User: The target is a plasmid stabilization protein from the Microgenomates group.

Target sequence: MYEVKFTPKGKRDLKKLSKDIRSRVVKKLEFYSKEPDPLEFSKPLVDLPPATHRFKVGSYRIAFYIEEKIIFIVRIRHRKDIYR

Starting nanobody, numbered sequentially along the chain: QVQLVESGGGSVQAGGSLRLSCAASGYTSSIYFYGWFRQAPGKEREGVAALSLIVDEAYYADSVKGRFTVSLDNAKNTVYLQMNSLKPEDTALYYCAATRLLSTDVLDPKNYQYWGQGTQVTVSA

In silico complex, binder last:
């Protein structure tokens, strides 16, 4: 089981989402955190350090990295804005 | 690593009010939710109210909506449950709980890591 933690920018991004989208994001993150290998549900991400991967939730992308069984959420952005 | 101590329980007549307090100490900096739970004799522990520290929102069981209010005093690290218009059905042992786990079901006791010892609330007809 993995812990989920938010960077300051990740937390601000979460708060800005509509309640419906935020609930879907939290539900997916809860699911991924309980999997043996959360990376199986992700794709690589290279141009948004310190994030190394991203999850997909509808039209949104969740940029993250993993350290010591902790998933660190760096950004949560609409797919058109993830690299902005 | 987090200690929770409830207070403010007691006996009141139906229609009365009580305010429960939960003093949190220890390493509280990454708590995502504080919750209030209750358990009547012979029944399962049930969620009453929860406060999300991620998005600053409160959640309530349908049975207490409009009557109970959860809040946090950050300066005192103290969570409150204001209980108004109390009914005999509210009689239970009330627990404060906290968690660092992310969850969509914030009123499910299985999602909470840290628990107080409980404070009794008795509401007489």
């Amino acid at each position: 089981m993995y812990e989920v933690k938010f960077t300051p920018k990740g937390k601000r991004d979460l708060k800005k989402l509509s309640k419906d989208i935020r609930s879907r994001v939290v539900k997916k993150l809860e699911f991924y955190s309980k999997e043996p290998d959360p990376l199986e549900f992700s794709k690589p991400l290279v141009d948004l350090p310190p994030a190394t991967h991203r999850f997909k939730v509808g039209s949104y992308r969740i940029a993250f990295y993993i350290e010591e069984k902790i998933i660190f959420i760096v950004r949560i952005r609409h797919r058109k804005d993830i690299y902005r | 690593q987090v200690q929770l101590v409830e207070s403010g329980g007691g006996s009141v007549q139906a229609g009365g009010s009580l305010r429960l307090s939960c003093a949190a100490s220890g390493y509280t900096s990454s708590i995502y939710f504080y919750g209030w739970f209750r358990q009547a004799p012979g029944k399962e522990r049930e969620g009453v109210a929860a406060l999300s520290l991620i998005v600053d929102e409160a959640y309530y069981a349908d049975s207490v909506k409009g009557r109970f209010t959860v809040s946090l005093d950050n300066a005192k690290n103290t969570v409150y449950l204001q209980m108004n218009s109390l009914k005999p059905e509210d009689t239970a042992l009330y627990y404060c709980a906290a968690t660092r786990l992310l969850s969509t079901d914030v009123l499910d006791p299985k999602n909470y890591q840290y628990w107080g010892q409980g404070t009794q609330v008795t509401v007489s007809a």

Model: Every structure and change in binding described here is a computed prediction, not a measurement.

User: The first mutant has I54->Q and V55->E in the binder's CDR2. I54 grazes target K11, L14 and K15, while V55 rests against L14, K15 and R22. Is it at least as good as the start?

Model: No, it is predicted to fall short, with no reliable pose. Both edits put polar groups near target L14, probably costing hydrophobic contact. The starting sequence remains the working design.

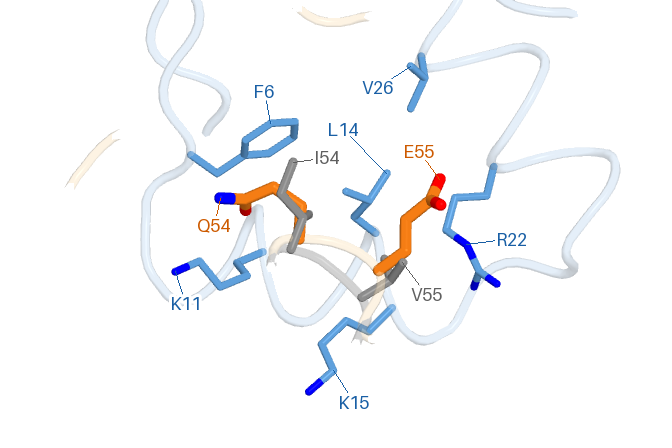
I54->Q and V55->E near target L14, K15 and R22, with old side chains gray, new ones orange and target residues blue. Only one of the repeated predictions is pictured each time, with dashes for its possible hydrogen bonds; the description keeps to bonds found in a majority of the models.

User: Next come V55->L, D56->Q and E57->Q. Beside the packing of V55, D56 forms a salt bridge with target K15, and E57 with target R22. What is the predicted effect on binding?

Model: Negative. The mutant cannot be placed with confidence. Glutamine lacks the charge that pairs with this basic patch, a plausible cause, though leucine's shape may also matter.

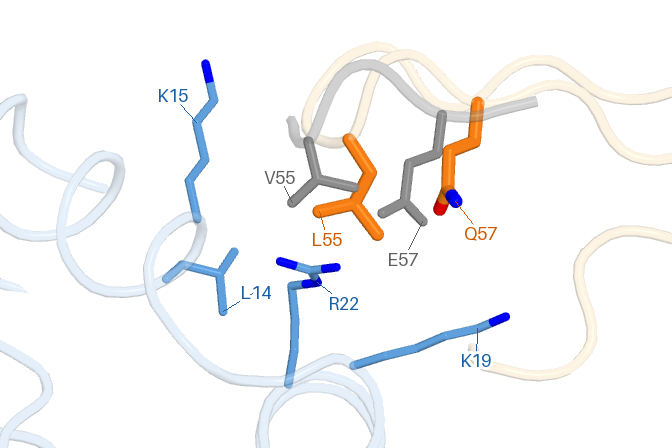
V55->L and E57->Q with target L14, K15, K19 and R22.

User: In CDR3, T104 lies against target V26 and K27 and hydrogen-bonds to target E30 through both backbone and side chain. Describe the change in predicted affinity from T104->S.

Model: Predicted affinity rises, and S104 enters the working design. Serine keeps the bonds to target E30 and the K27 contact but no longer packs against V26. The hydroxyl seems to be the useful part, and shedding the methyl group may let the loop sit more comfortably.

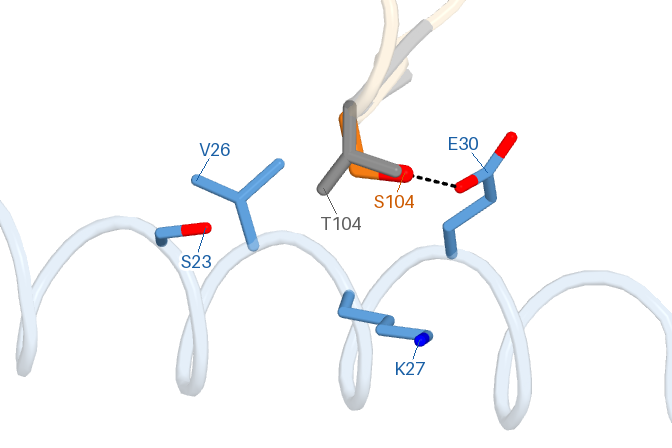
T104->S with target S23, V26, K27 and E30.

User: Take V55->I with S103->I. V55 contacts target L14, K15 and R22, and S103 now only brushes target V26 and E30. I need a binder at least as good as the working design. Does this clear that bar?

Model: Yes, it is predicted to surpass it, and both edits are kept. I55 has the same partners as valine, and I103 remains peripheral. The extra carbon at 55 may fill space beside target L14, but either edit could be responsible.

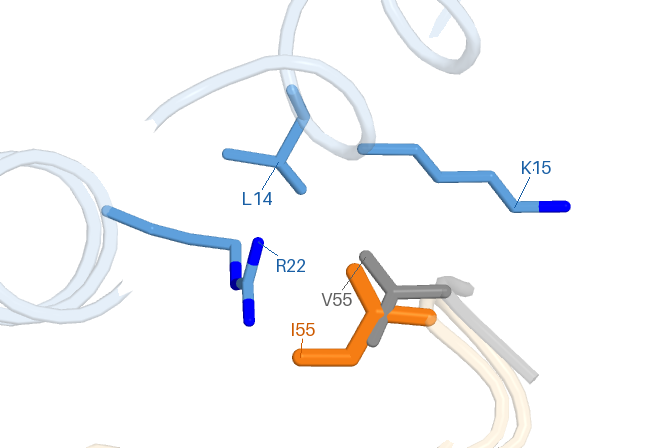
V55->I with target L14, K15 and R22.

User: S104 bonds to target E30 and touches K27, while binder N111 grazes that same glutamate. How do S104->E and N111->G affect predicted binding?

Model: Negatively. E104 keeps the backbone bond to target E30, lies against V26 and K27, and hydrogen-bonds to S23, while G111 has no lasting contact. The side-chain bond to E30 is gone, and placing an acid near an acid may outweigh the new contacts. Glycine could also loosen the loop.

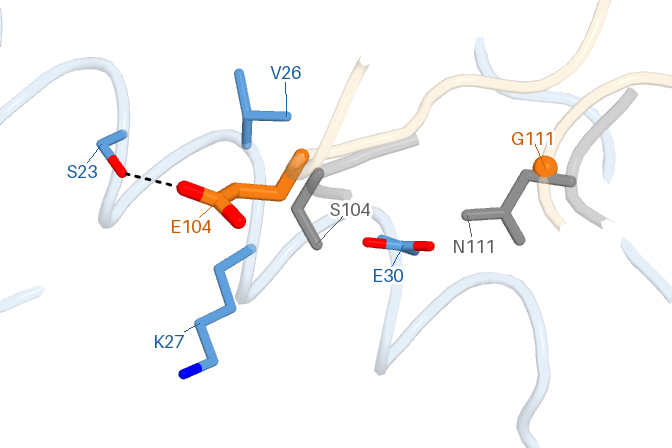
S104->E and N111->G with target S23, V26, K27 and E30.

User: L102 nestles among target V4, F6, V26 and L29, and S104 holds target E30. How does predicted affinity change with L102->H and S104->D?

Model: It falls sharply, and no dependable pose emerges. Histidine brings polar nitrogens into a hydrophobic patch, while aspartate faces a like charge on target E30. Either mismatch could account for the loss.

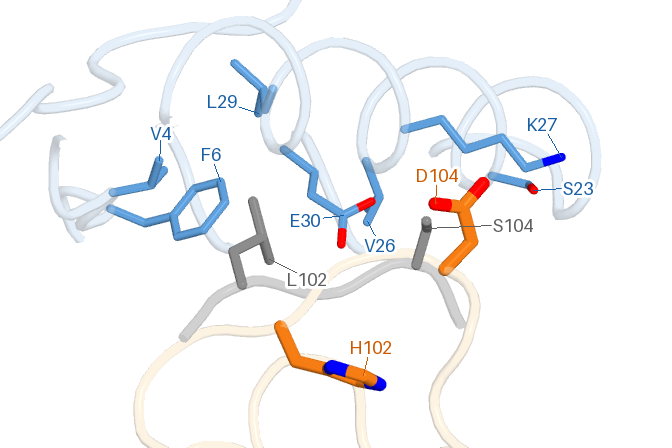
An overlay of L102->H and S104->D with target V4, F6, V26, L29 and E30.

User: L102->N replaces the same leucine, and N111->R replaces the asparagine that skims target E30. Does this mutant at least equal the working design?

Model: No, it is predicted to fall far short, and its placement is uncertain. Arginine could in principle pair with target E30, but no rescue is evident. Both mutants with a polar residue at 102 fare badly, suggesting a need for hydrocarbon there, although neither isolates that edit.

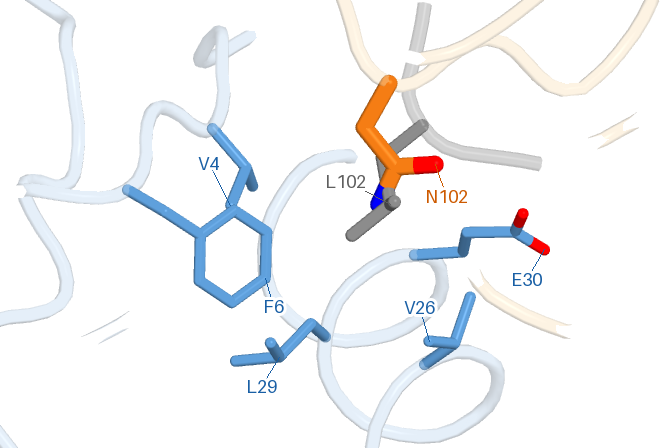
L102->N with target V4, F6, V26, L29 and E30.

User: In the working design, I54 leans on target F6, and I55 on target L14, K15 and R22. What is the predicted effect of I54->R with I55->T, briefly?

Model: Strongly negative, with no trustworthy pose. Arginine adds positive charge near the target's lysines, and threonine offers less nonpolar surface than isoleucine. Together they probably undo the hydrophobic face of CDR2.

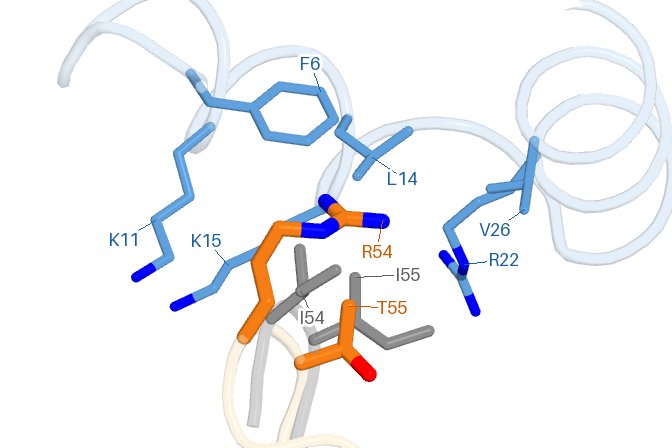
An overlay of I54->R and I55->T with target F6, K11, L14, K15 and R22.

User: I54->E changes that contact with target F6, and I103->D changes a residue at the fringe of target V26 and E30. What happens to predicted affinity?

Model: It drops steeply, and the binder has no well-defined position. Mutants with either charge at 54 now lose, consistent with a cost for burying charge against target F6. D103 may also repel target E30.

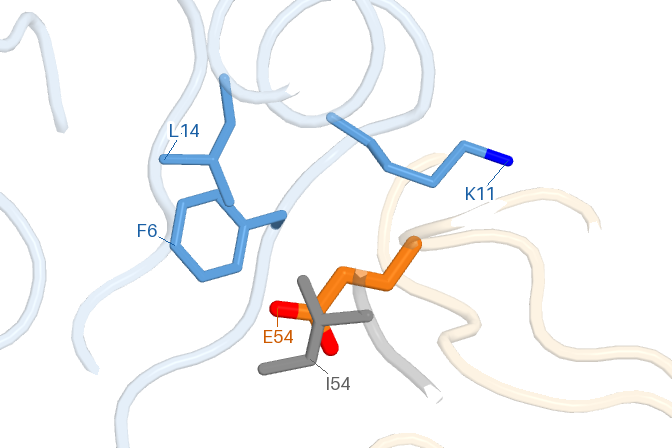
I54->E with target F6, K11 and L14.

User: Consider L53->F, S104->P and N111->D. L53 has no stable target contact, S104 bonds to target E30, and N111 just reaches it. Does this measure up to the working design?

Model: No, the prediction puts it far below, without a credible pose. Proline has neither a backbone NH nor a hydroxyl, so it cannot donate serine's hydrogen bonds. That is a likely cause, though the added acid or the bulky phenylalanine may contribute.

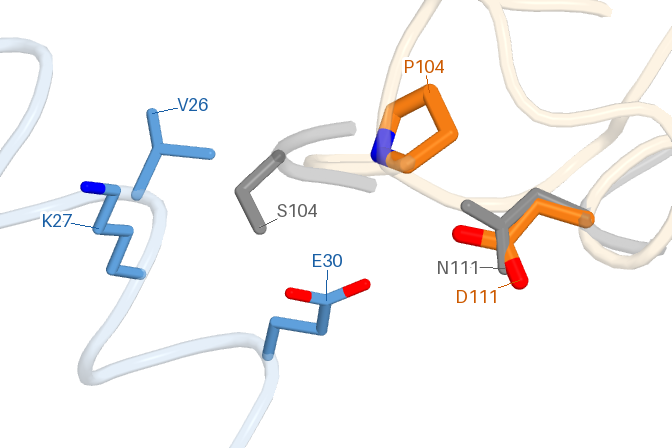
An overlay of S104->P and N111->D with target V26, K27 and E30.

User: In CDR1, Y32 hydrogen-bonds to the backbone of target V4, while I54 in CDR2 meets target F6. What do Y32->F and I54->T do to predicted binding?

Model: Weaken it. F32 lies against target F6 but lacks the hydroxyl for the V4 bond. T54 only skims target K11, L14 and K15, and binder L102 also loses its F6 contact. The ring's new packing apparently cannot repay these losses.

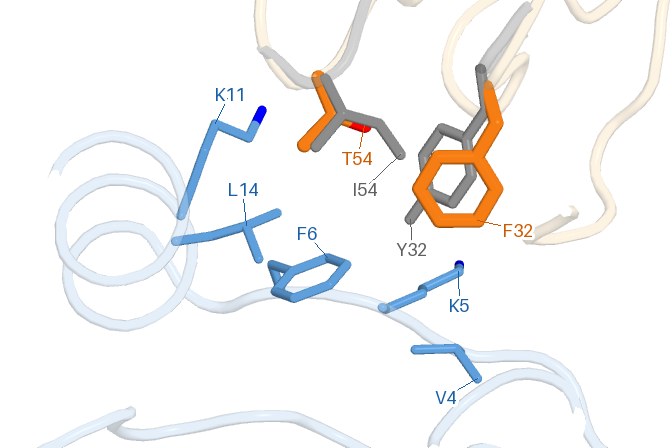
Y32->F and I54->T with target V4, F6, K11 and L14.

User: Binder S30 makes no consistent contact, and E57 has its salt bridge to target R22. Describe the change in predicted affinity from S30->E with E57->S.

Model: It rises, so both edits join the working design. Binder E30 rests against target K5 and forms a salt bridge with it, while S57 gives up the R22 bridge and merely brushes target K19. Elsewhere, Y32 gains packing with target F6, I54 with target L14, and the L53 backbone bonds to target K15, although I55 leaves L14 and K15. The new ion pair and the repacking plausibly outweigh the lost bridge.

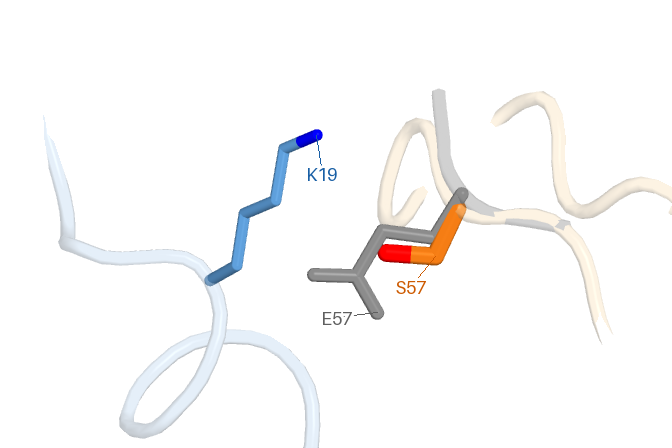
An overlay of E57->S with target K19.

User: Now combine I54->L, A58->P and L102->V. I54 touches target F6 and L14, A58 has no regular partner, and L102 contacts target V4, V26 and L29. Is this at least as good as the working design?

Model: Yes, it is predicted to be better, and all three edits carry forward. L54 keeps target F6 and L14, adds V26 and makes a backbone hydrogen bond to R22. V102 retains target V4 and V26, and P58 stays out of contact. Y32 shifts its bond from the backbone of target V4 to that of F6, and I55 reaches target K19. Reshaping side chains while keeping them hydrophobic may improve the fit, but no single edit can be credited.

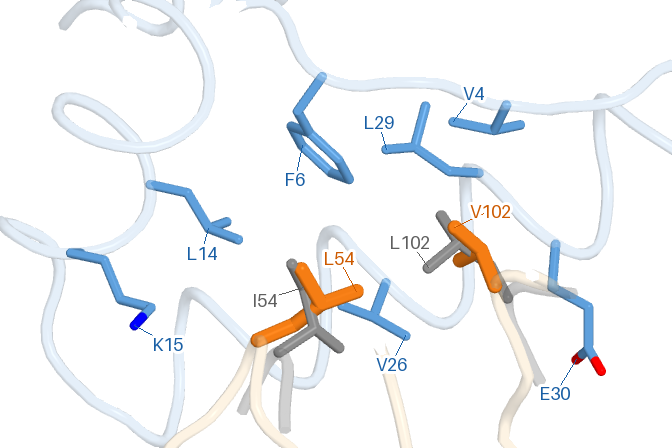
I54->L and L102->V with target V4, F6, L14, V26 and L29.

User: Y32 now lies against target F6 and bonds to its backbone, and S104 still bonds to target E30. In brief, what is the predicted effect of Y32->T with S104->V?

Model: Strongly negative, leaving no convincing pose. Threonine is probably too short to replace the aromatic ring, and valine has no hydroxyl to offer target E30.

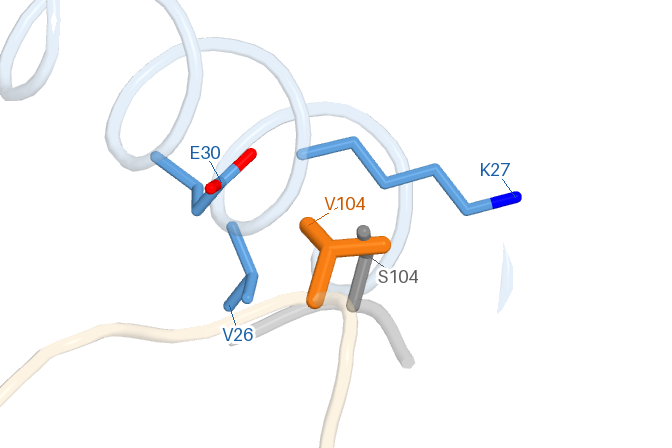
S104->V with target V26, K27 and E30.

User: Binder E30 pairs with target K5, and S57 lightly touches target K19. How does predicted affinity respond to E30->A and S57->K?

Model: It falls a long way. Neither new residue holds a target contact, L54 loses its backbone bond to target R22, and the Y32 bond returns to target V4. Losing the K5 salt bridge probably hurts, and K57 may be repelled by target K19 and R22.

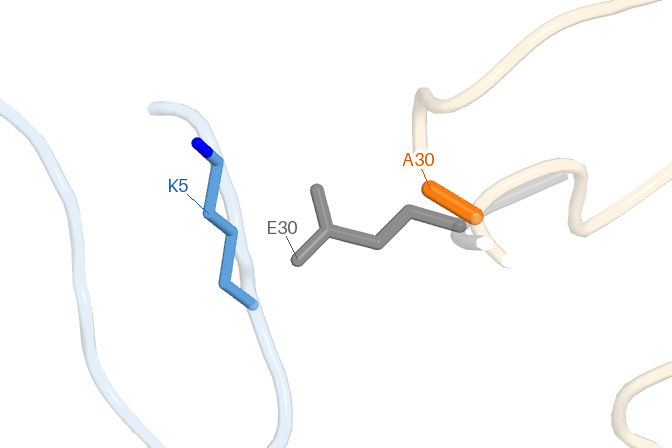
Binder E30->A with target K5.

User: F33 grazes target V26, and S52 has no steady partner on the target. Does a mutant with F33->A and S52->H meet the working design's standard?

Model: Yes, it is predicted to exceed it, and both edits stay. H52 settles against target V26, while A33 makes no lasting contact and Y32 loses its bond to the backbone of target F6. Removing the phenyl ring may make room for histidine, though the edits are not tested separately.

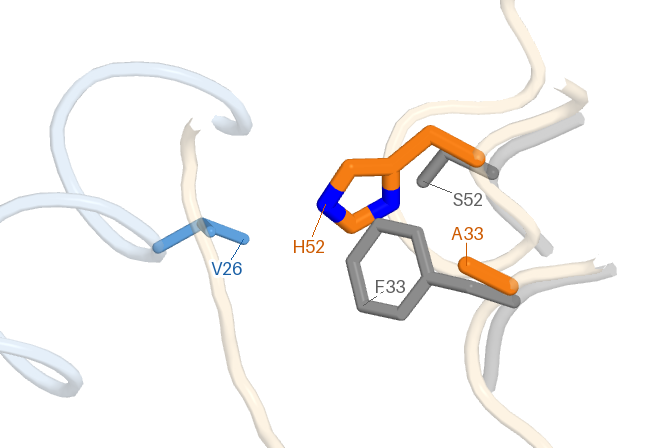
F33->A and S52->H with target V26.

User: Which design is best overall, and what does this target want from a binder?

Model: The best is the current working design, which has a confidently modelled interface and is predicted to bind far better than the start. It carries S30->E, F33->A, S52->H, I54->L, V55->I, E57->S, A58->P, L102->V, S103->I and T104->S.

Final sequence: QVQLVESGGGSVQAGGSLRLSCAASGYTSEIYAYGWFRQAPGKEREGVAALHLLIDSPYYADSVKGRFTVSLDNAKNTVYLQMNSLKPEDTALYYCAATRLVISDVLDPKNYQYWGQGTQVTVSA

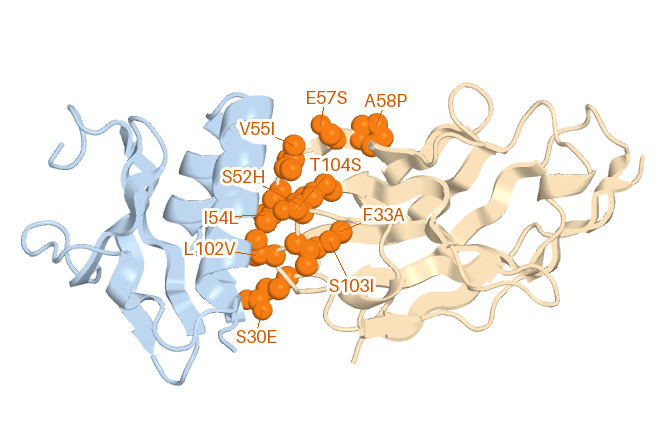
The final complex, with the target pale blue, the binder pale orange and side chains that differ from the start as orange spheres.

The predictions favor a hydrophobic center of aliphatic side chains: L54 against target F6, L14 and V26, I55 against target R22, S23 and V26, and V102 against target V4 and V26. Rings add to it, with Y32 on target F6 and H52 on target V26.

Around that center, they favor complementary polar groups. An acid at binder position 30 pairs with target K5, D56 bridges target K15 and R22, and a small hydroxyl residue at 104 bonds to target E30. The backbone of binder residues 53 to 56 adds hydrogen bonds to target K15, K19 and R22.

They disfavor polar or charged replacements at 54, 55 and 102, replacing tyrosine at 32, losing the hydroxyl at 104, removing the acids at 30 and 56, and adding acids near target E30. Most of these lessons come from combined edits, so the overall pattern is firmer than the case for any one substitution.